# Designing a minibinder against a YbjN domain

The target is a YbjN domain-containing protein from a Myxococcales bacterium, and the sequence used may represent just one of its domains.

Target sequence: MSEPFVEQVTTMARDLGFTEVDPTDGTHVKISVPMDDAPGVDVFVRACGEMHGKEVLEFSSGGLRLPENDAEKMPLLILALQRNADVIFGHWGLDEEDQGSTLRVFHSQITETMDLPELRGAVLAVADEYSRVALAFAELLPSPG

The starting design, a 63-residue minibinder: SRRKKERHLAFLIDMAERLERQLEAFREAGPEKFKKPIEGTEIYLEKLRAAIRRLEEELAAEQ

Modelled complex:
């Protein structure tokens, strides 16, 4: 059984012209955003809680894996915090996983009042900020290949 | 696109400036205490400066 926001977000995203919208197993929506001269970015949408009794949707990026060494990690964490002062929509958060530390972009909106421009804004802001920083960090970190 | 490269270059320059200030702050706070983050920041700056130079050359060649 899909959560109610899944149908709403899927329909709205397709109306906005996103061509790769996946309602998954009904617990979240994955929106794949193509980027100019860069890898595409997946944006994940899920219900994450309530604010004053209203459902809140979380928009998030994939993870940017940080170096395991704390001394190498610290300058990158500071850069992410500095970005939070400049971004309009979205913010970087540190996500601790079994495999190590990752940075993700997060954004939240109240489901009930979200319109098409707000959905587009949330998805593109998360994708754009992730892509921008990921490309820059690719210059700093070892290539996977 | 050229506009994408210009935006990326501007972003890298801003990042390098922030890392330079970060490096200065670590050194002022304690060069021995923060020796490892200083070394890491210096390595990142060298890589960023190289990337900036490469992008500047690419943009100049596209004129």
């Amino acid at each position: 059984m899909s959560e109610p926001f899944v149908e709403q977000v899927t329909t709205m995203a397709r109306d906005l012209g996103f061509t790769e919208v996946d309602p998954t197993d009904g617990t979240h929506v994955k929106i794949s955003v193509p980027m100019d001269d860069a890898p595409g970015v997946d944006v994940f949408v899920r219900a994450c809680g309530e604010m004053h009794g209203k459902e809140v949707l979380e928009f998030s990026s994939g993870g940017l894996r940080l170096p395991e060494n704390d001394a190498e990690k610290m300058p990158l964490l500071i850069l992410a915090l500095q970005r939070n002062a400049d971004v309009i929509f979205g913010h970087w958060g540190l996500d601790e996983e079994d495999q190590g530390s990752t940075l993700r972009v997060f954004h939240s909106q109240i489901t009930e009042t979200m319109d098409l421009p707000e959905l587009r804004g949330a998805v593109l802001a998360v994708a754009d900020e992730y892509s921008r920083v990921a490309l820059a960090f690719a210059e700093l970190l070892p290539s996977p290949g | 696109s050229r506009r994408k490269k210009e935006r990326h270059l501007a972003f890298l320059i801003d990042m390098a400036e922030r890392l330079e200030r970060q490096l200065e702050a670590f050194r002022e706070a304690g060069p021995e205490k923060f020796k490892k983050p200083i070394e890491g920041t210096e390595i990142y700056l060298e890589k960023l400066r190289a990337a900036i130079r490469r992008l500047e050359e690419e943009l100049a060649a596209e004129q």

The site is mostly helical. One stretch of the target contributes A71, E72, M74, P75, L76, I78, L79, Q82, R83 and D86, and another contributes R132, V133, L135, A136, F137, E139 and L140. Loop residues, including D36, D37 and L141, border them. The binder meets this surface with two helices.

Structures and binding effects here come from a prediction model, so they are presumably sensible estimates, but none is a measurement. Each variant is made from the best design so far, the incumbent, and compared with it.

## L19->H

The replacement L19->H, in binder helix 1, is predicted to diminish binding sharply. Leucine packs against the target's L79, whereas histidine only grazes P75. Binder M15 also loses target F137, F26 loses M74, and Q22 gives up its hydrogen bond to the P75 backbone. New contacts from H8 and L12 to the target's E139 do not compensate. A polar ring probably fits this greasy spot poorly and unsettles its neighbors.

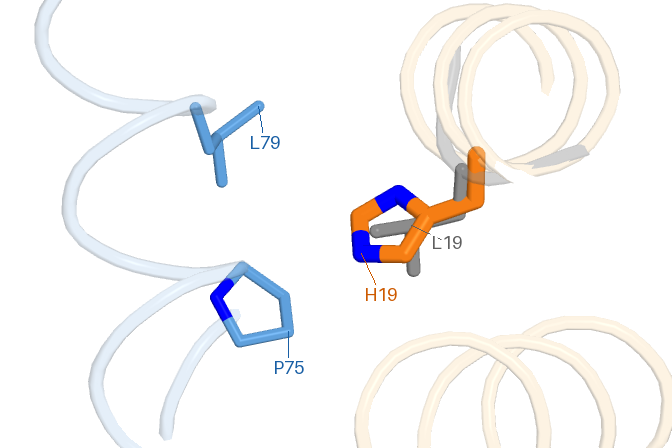
L19->H near the target's P75 and L79, with the old side chain in gray, the new one in orange and target residues in blue. Throughout, dashed lines are the polar contacts of just the one model drawn; the text counts only contacts that most of the models share.

## R18->L and A51->N

With R18->L in helix 1 and A51->N in helix 2, the modelled interface deteriorates. Leucine keeps the arginine's packing on target L79 and Q82 but cannot form its salt bridge to D86. Asparagine rests against target E139, as alanine does. Elsewhere, binder Q22 gains a hydrogen bond to Q82 and binder K36 leaves A71. The lost charge pair is a plausible cause, though either replacement could be responsible.

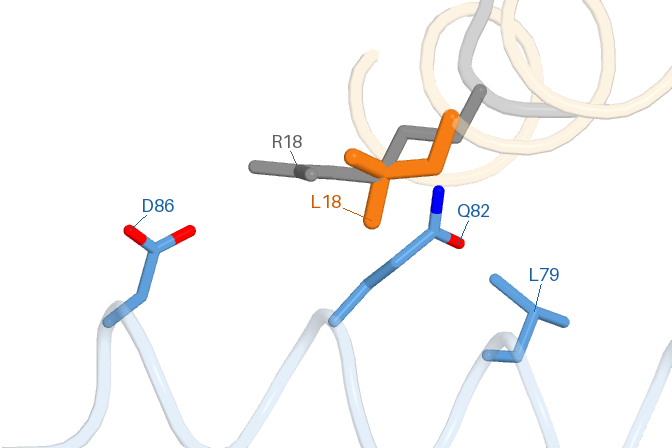
R18->L beside the target's L79, Q82 and D86.

## R18->Q

On its own, R18->Q leaves predicted binding about the same. Glutamine still packs on target Q82, but loses L79 and the salt bridge to D86. In this background the bridge appears dispensable, perhaps because water competes well for exposed charges. The starting design remains the incumbent.

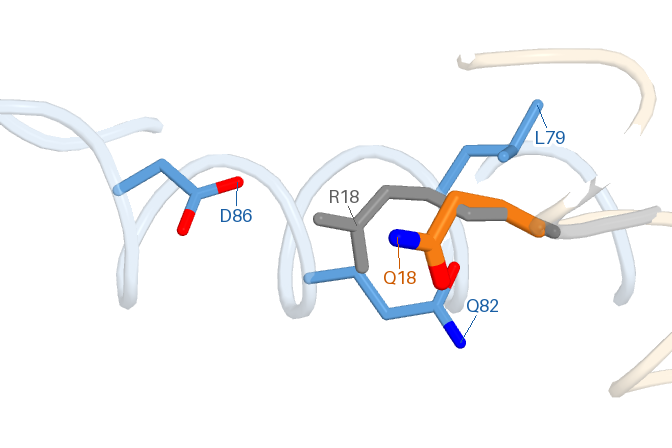
R18->Q with target residues L79, Q82 and D86.

## F11->Q and K47->Y

Combining F11->Q in helix 1 with K47->Y in helix 2 is computed to be highly unfavorable. The model cannot place this variant on the target with confidence, so its contacts are unknown. In the incumbent, F11 lies against target R83, R132, V133 and A136, while K47 packs on L140 and hydrogen-bonds to its backbone. Both supports change at once, and the damage cannot be divided between them.

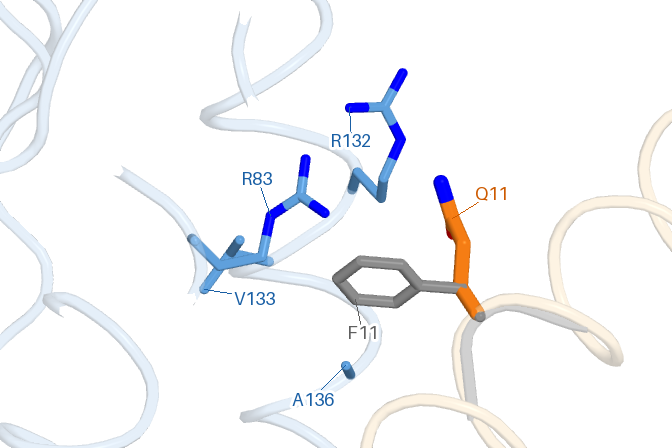
F11->Q, laid onto the incumbent's pose, near the target's R83, R132, V133 and A136.

## P37->H

P37->H, in helix 2, is predicted to strengthen binding. Proline touches only the target's M74, while histidine reaches both M74 and A71, and the neighboring binder K36 loses its packing on A71. The larger ring may cover this edge of the site more fully. This variant becomes the incumbent, and H37 is carried forward.

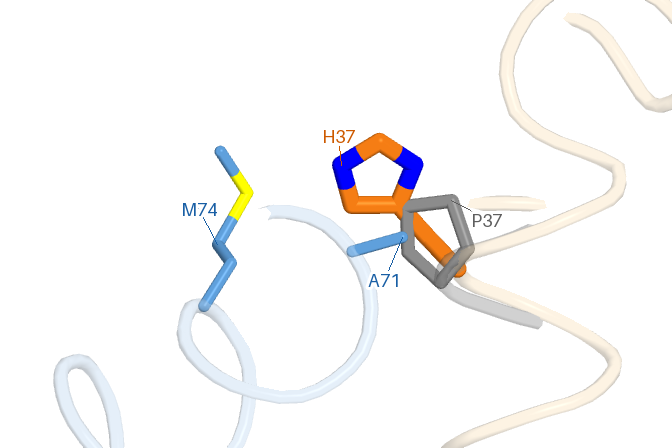
P37->H next to target A71 and M74.

## K4->Y and Q22->V

The helix 1 replacements K4->Y and Q22->V together are computed to be roughly neutral. Tyrosine exchanges the lysine's packing and backbone hydrogen bond at target D36 for packing on D37 and L135. Valine stays on target P75 and I78 without glutamine's hydrogen bond to the P75 backbone. Binder S1 gains a hydrogen bond to D37, and F26 gains packing on P75 and I78. Added packing may offset the lost bonds. Neither replacement is kept.

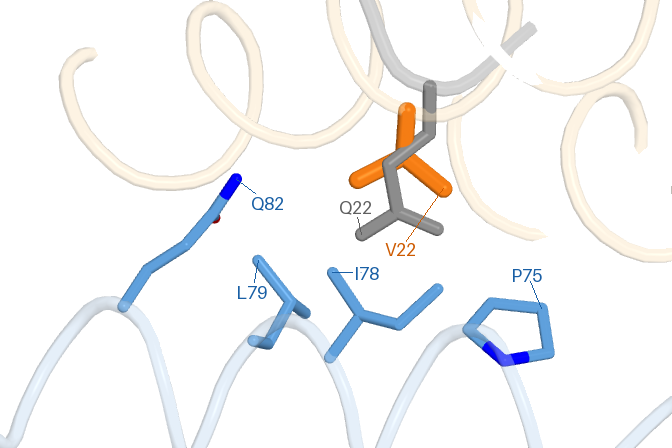
Q22->V among the target's P75, I78, L79 and Q82.

## A51->R

The variant with A51->R in helix 2 is expected to be a weaker binder. Arginine retains alanine's packing on target E139 and adds a salt bridge to it, so the contacts alone do not explain the result. Binder R54 already pairs with E139, and another long, positive side chain may add more crowding than attraction.

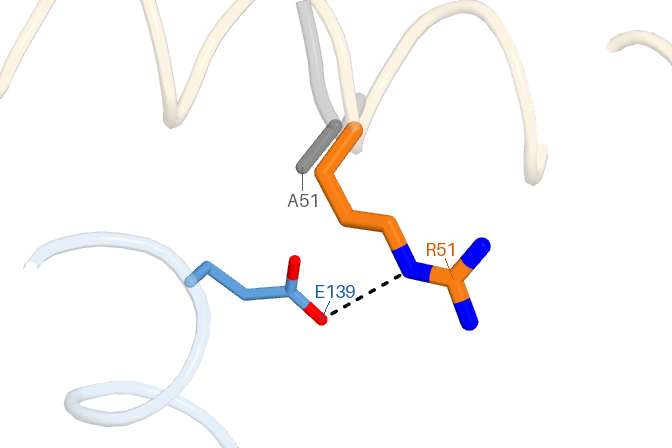
A51->R facing target E139.

## H37->E and Y44->M

Making H37->E and Y44->M together in helix 2 is predicted to weaken binding. Glutamate keeps target M74 but loses A71. Methionine packs on E72, P75 and L76, but lacks tyrosine's contact with L140 and its hydrogen bond to the E72 backbone. Binder H8 newly touches A136. Tyrosine spans both helical stretches of the site, which may matter, but the change at position 37 could also account for the decline.

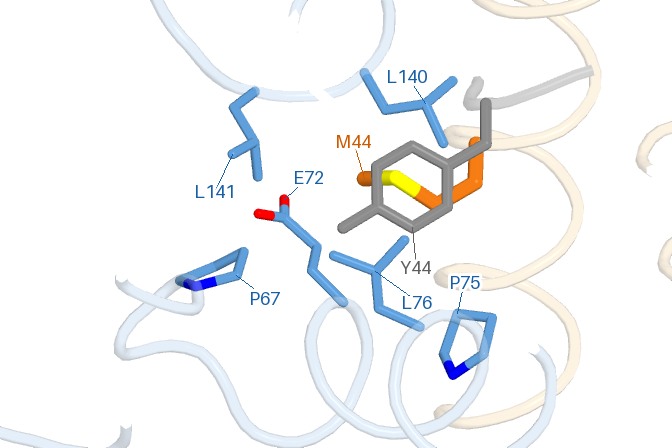
Y44->M with the target's P67, E72, P75, L76, L140 and L141.

## L9->A

The modelled interface is essentially unchanged by L9->A in helix 1. Neither side chain makes a steady contact with the target, which probably explains the tolerance. The incumbent keeps L9.

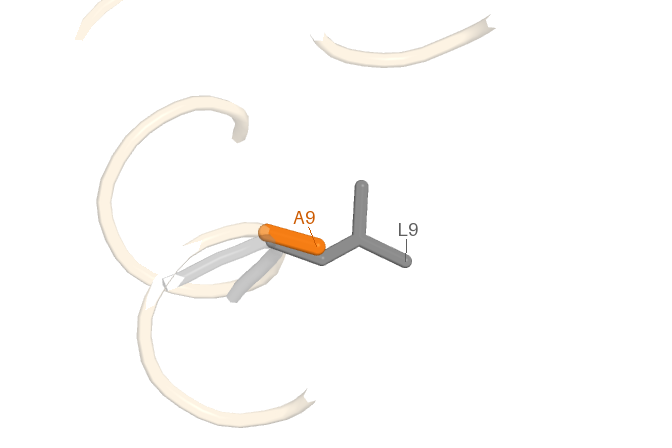
L9->A, with no target residue close enough to draw.

## K47->Q

K47->Q in helix 2 is computed to be unfavorable. Glutamine still packs on target L140 but loses the hydrogen bond to its backbone, while binder L12 picks up E139. L140 lies at the end of a helix, where free backbone carbonyls welcome a positively charged donor. Glutamine, shorter and neutral, seems less suited to that job.

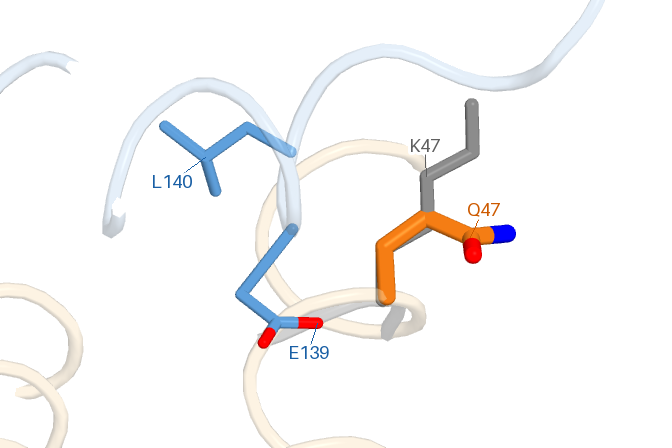
K47->Q near target E139 and L140.

## H8->V

Predicted binding diminishes with H8->V in helix 1. Histidine packs on the target's L135, but valine makes no lasting contact, and binder D14 now sits close to the like-charged target D86. Valine is more hydrophobic, yet apparently too short to reach the surface.

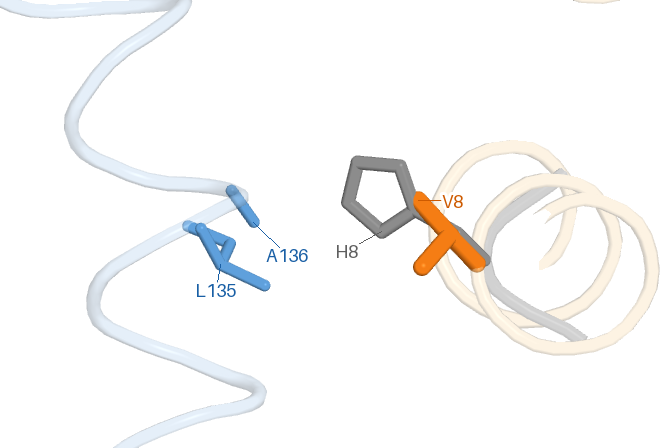
H8->V beside the target's L135 and A136.

## Q22->R

The modelled interface deteriorates with Q22->R in helix 1. Arginine touches target I78 but loses both the packing on P75 and the hydrogen bond to its backbone. Binder F26 also comes off M74, and Y44 loses its packing on E72. A long, charged side chain probably sits awkwardly on this largely nonpolar patch.

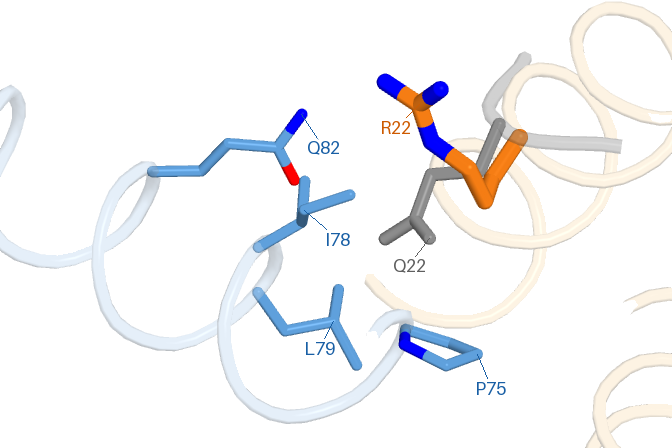
Q22->R with target residues P75, I78, L79 and Q82.

## R18->Q alongside H37

Made in the incumbent that carries H37, R18->Q is predicted to weaken binding. Packing on target Q82 persists, the salt bridge to D86 disappears, and binder D14 lies near D86. Arginine may help by buffering these acids. Since the same replacement is neutral in the starting design, its cost appears to depend on the background.

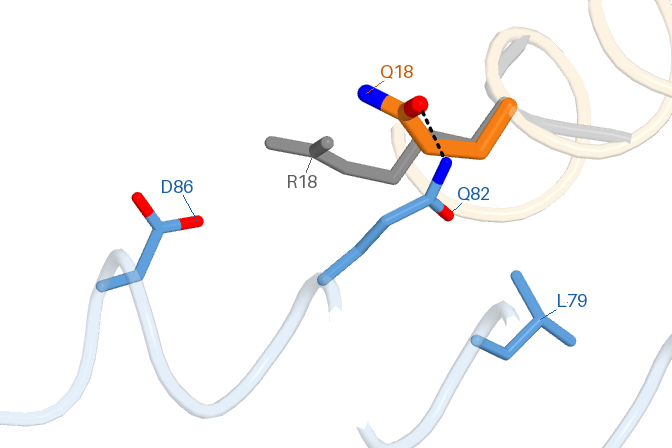
R18->Q in the H37 background, near the target's L79, Q82 and D86.

## F11->G

F11->G in helix 1 is expected to give a much weaker binder. All of the ring's packing on target R83, R132, V133 and A136 vanishes. Farther along, binder F26 loses M74 and H37 loses A71. A new salt bridge from binder D14 to R83 and backbone hydrogen bonding between binder R18 and Q82 do not make up for it. This single replacement marks F11 as a likely anchor, although glycine may also destabilize the helix.

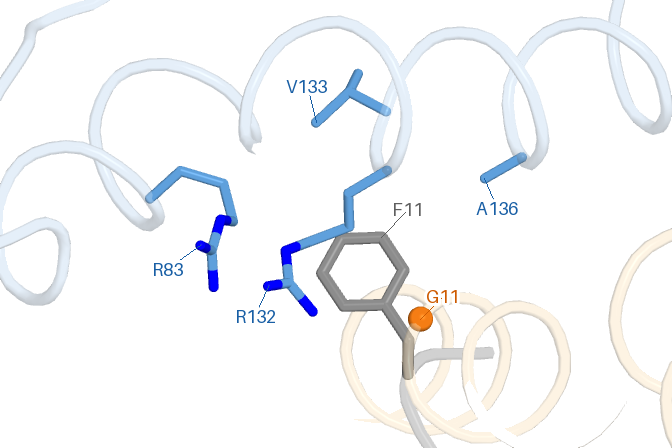
F11->G opposite target R83, R132, V133 and A136.

## R18->K and K47->T

The pair R18->K in helix 1 and K47->T in helix 2 is predicted to diminish binding. Lysine preserves the Q82 contact and D86 salt bridge, and adds packing on target L79. Threonine touches target L140 without bonding to its backbone. Binder Q22 gains a hydrogen bond to Q82, while F26 loses M74 and D14 approaches D86. The resemblance to K47->Q suggests position 47 as the cause, without isolating it.

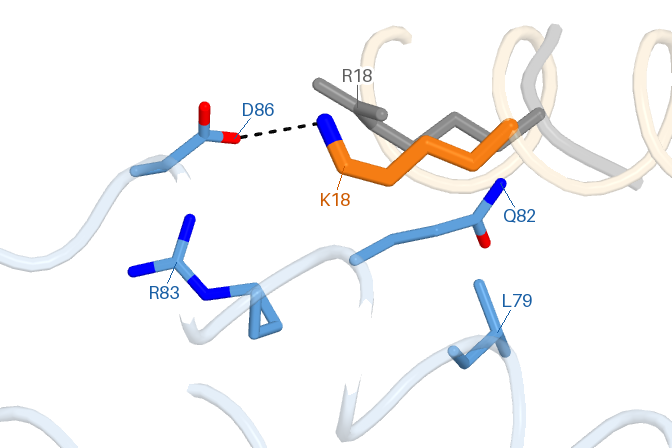
R18->K near the target's L79, Q82, R83 and D86.

## K4->S and R54->A

Little changes in predicted binding with K4->S in helix 1 and R54->A in helix 2. Serine touches target D37 in place of the lysine's packing and backbone hydrogen bond at D36. Alanine gives up the salt bridge to target E139 and makes no steady contact. These peripheral polar interactions seem to contribute little. The incumbent stays as it is.

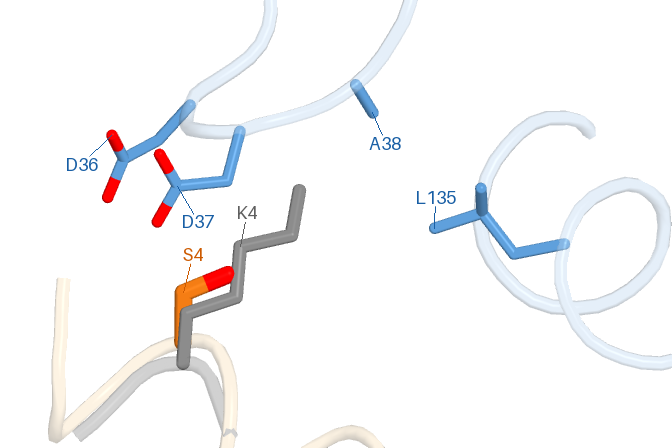
K4->S beside target D36, D37, A38 and L135.

## Q22->I and K47->R

Together, Q22->I in helix 1 and K47->R in helix 2 are predicted to boost binding. Isoleucine sacrifices the hydrogen bond to the target's P75 backbone, but packs on L79 as well as P75 and I78. Arginine retains both the packing and the backbone hydrogen bond at target L140. Binder F26 gains P75, and Y44 gains L141. Fuller nonpolar packing with the L140 bond intact is a reasonable explanation, though neither replacement is tested alone. Both pass into the new incumbent.

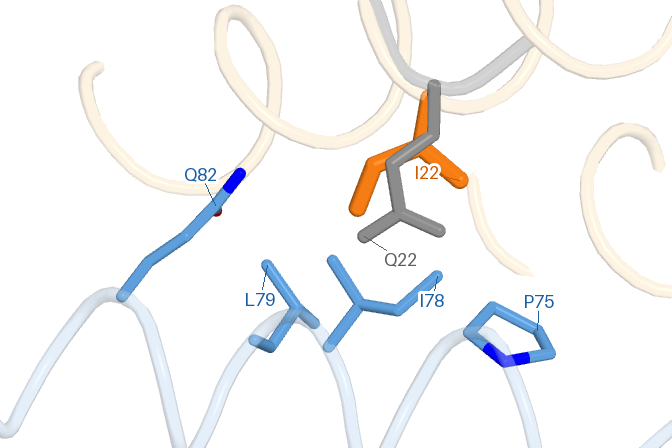
Q22->I among target P75, I78, L79 and Q82.

## M15->L and I43->T

M15->L in helix 1 with I43->T in helix 2 is computed to make no real difference. Methionine packs on the target's L79 and A136, which leucine only brushes. Position 43 has no steady target contact with either side chain. The looser fit seems tolerable, perhaps because position 15 stays hydrophobic, but the variant is not adopted.

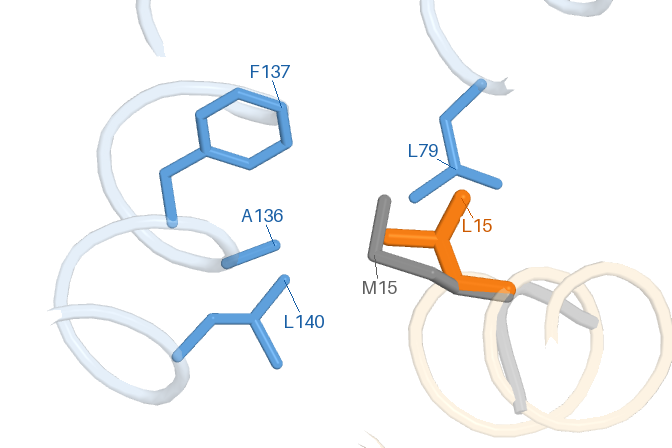
M15->L with the target's L79, A136, F137 and L140.

## K36->E

With K36->E in helix 2, expected binding stays level. Lysine and glutamate both make only glancing contact with target A71, so reversing the charge probably has little to act on. K36 is retained.

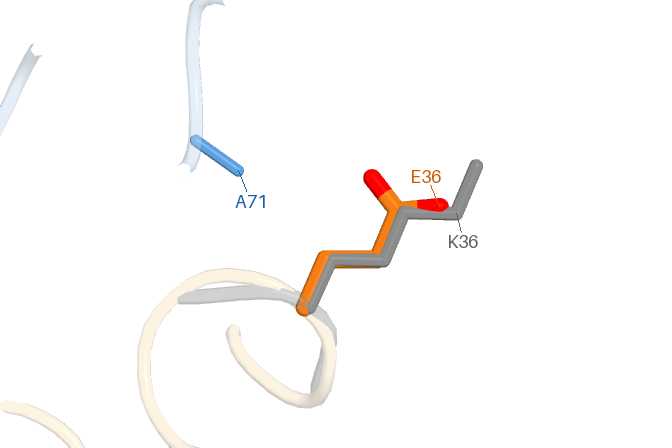
K36->E near target A71.

## The resulting design

The best design overall carries P37->H, Q22->I and K47->R. Its interface is modelled with confidence, and it is expected to be a much stronger binder than the starting design.

Final sequence: SRRKKERHLAFLIDMAERLERILEAFREAGPEKFKKHIEGTEIYLERLRAAIRRLEEELAAEQ

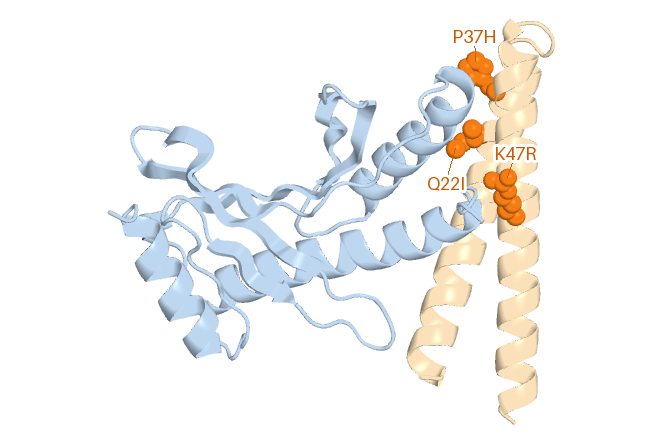
The final complex, with the target in pale blue, the binder in pale orange and side chains that differ from the start as orange spheres.

## What this target wants from a binder

The predictions favor a nonpolar center on binder helix 1, with a large ring at position 11 against target R83, R132, V133 and A136, and leucine at 19 against L79. Isoleucine at 22, covering P75, I78 and L79, is favored in combination with R47. Position 8 needs enough reach to meet L135, and a positive residue at 18 opposite D86 is the safer choice, although its value varies with the background.

On helix 2, the predictions favor histidine at 37 over target A71 and M74, and lysine or arginine at 47 to bond with the L140 backbone. Tyrosine at 44 is worth keeping, though it is changed only as part of a pair. Binder positions 4, 9, 36, 43 and 54 appear more forgiving.

The changes to avoid are stripping the ring from position 11, placing histidine at 19 or arginine at 22, shortening position 8, and giving 47 a short, neutral side chain. Position 51 is best left small, since even a new salt bridge there comes with weaker predicted binding.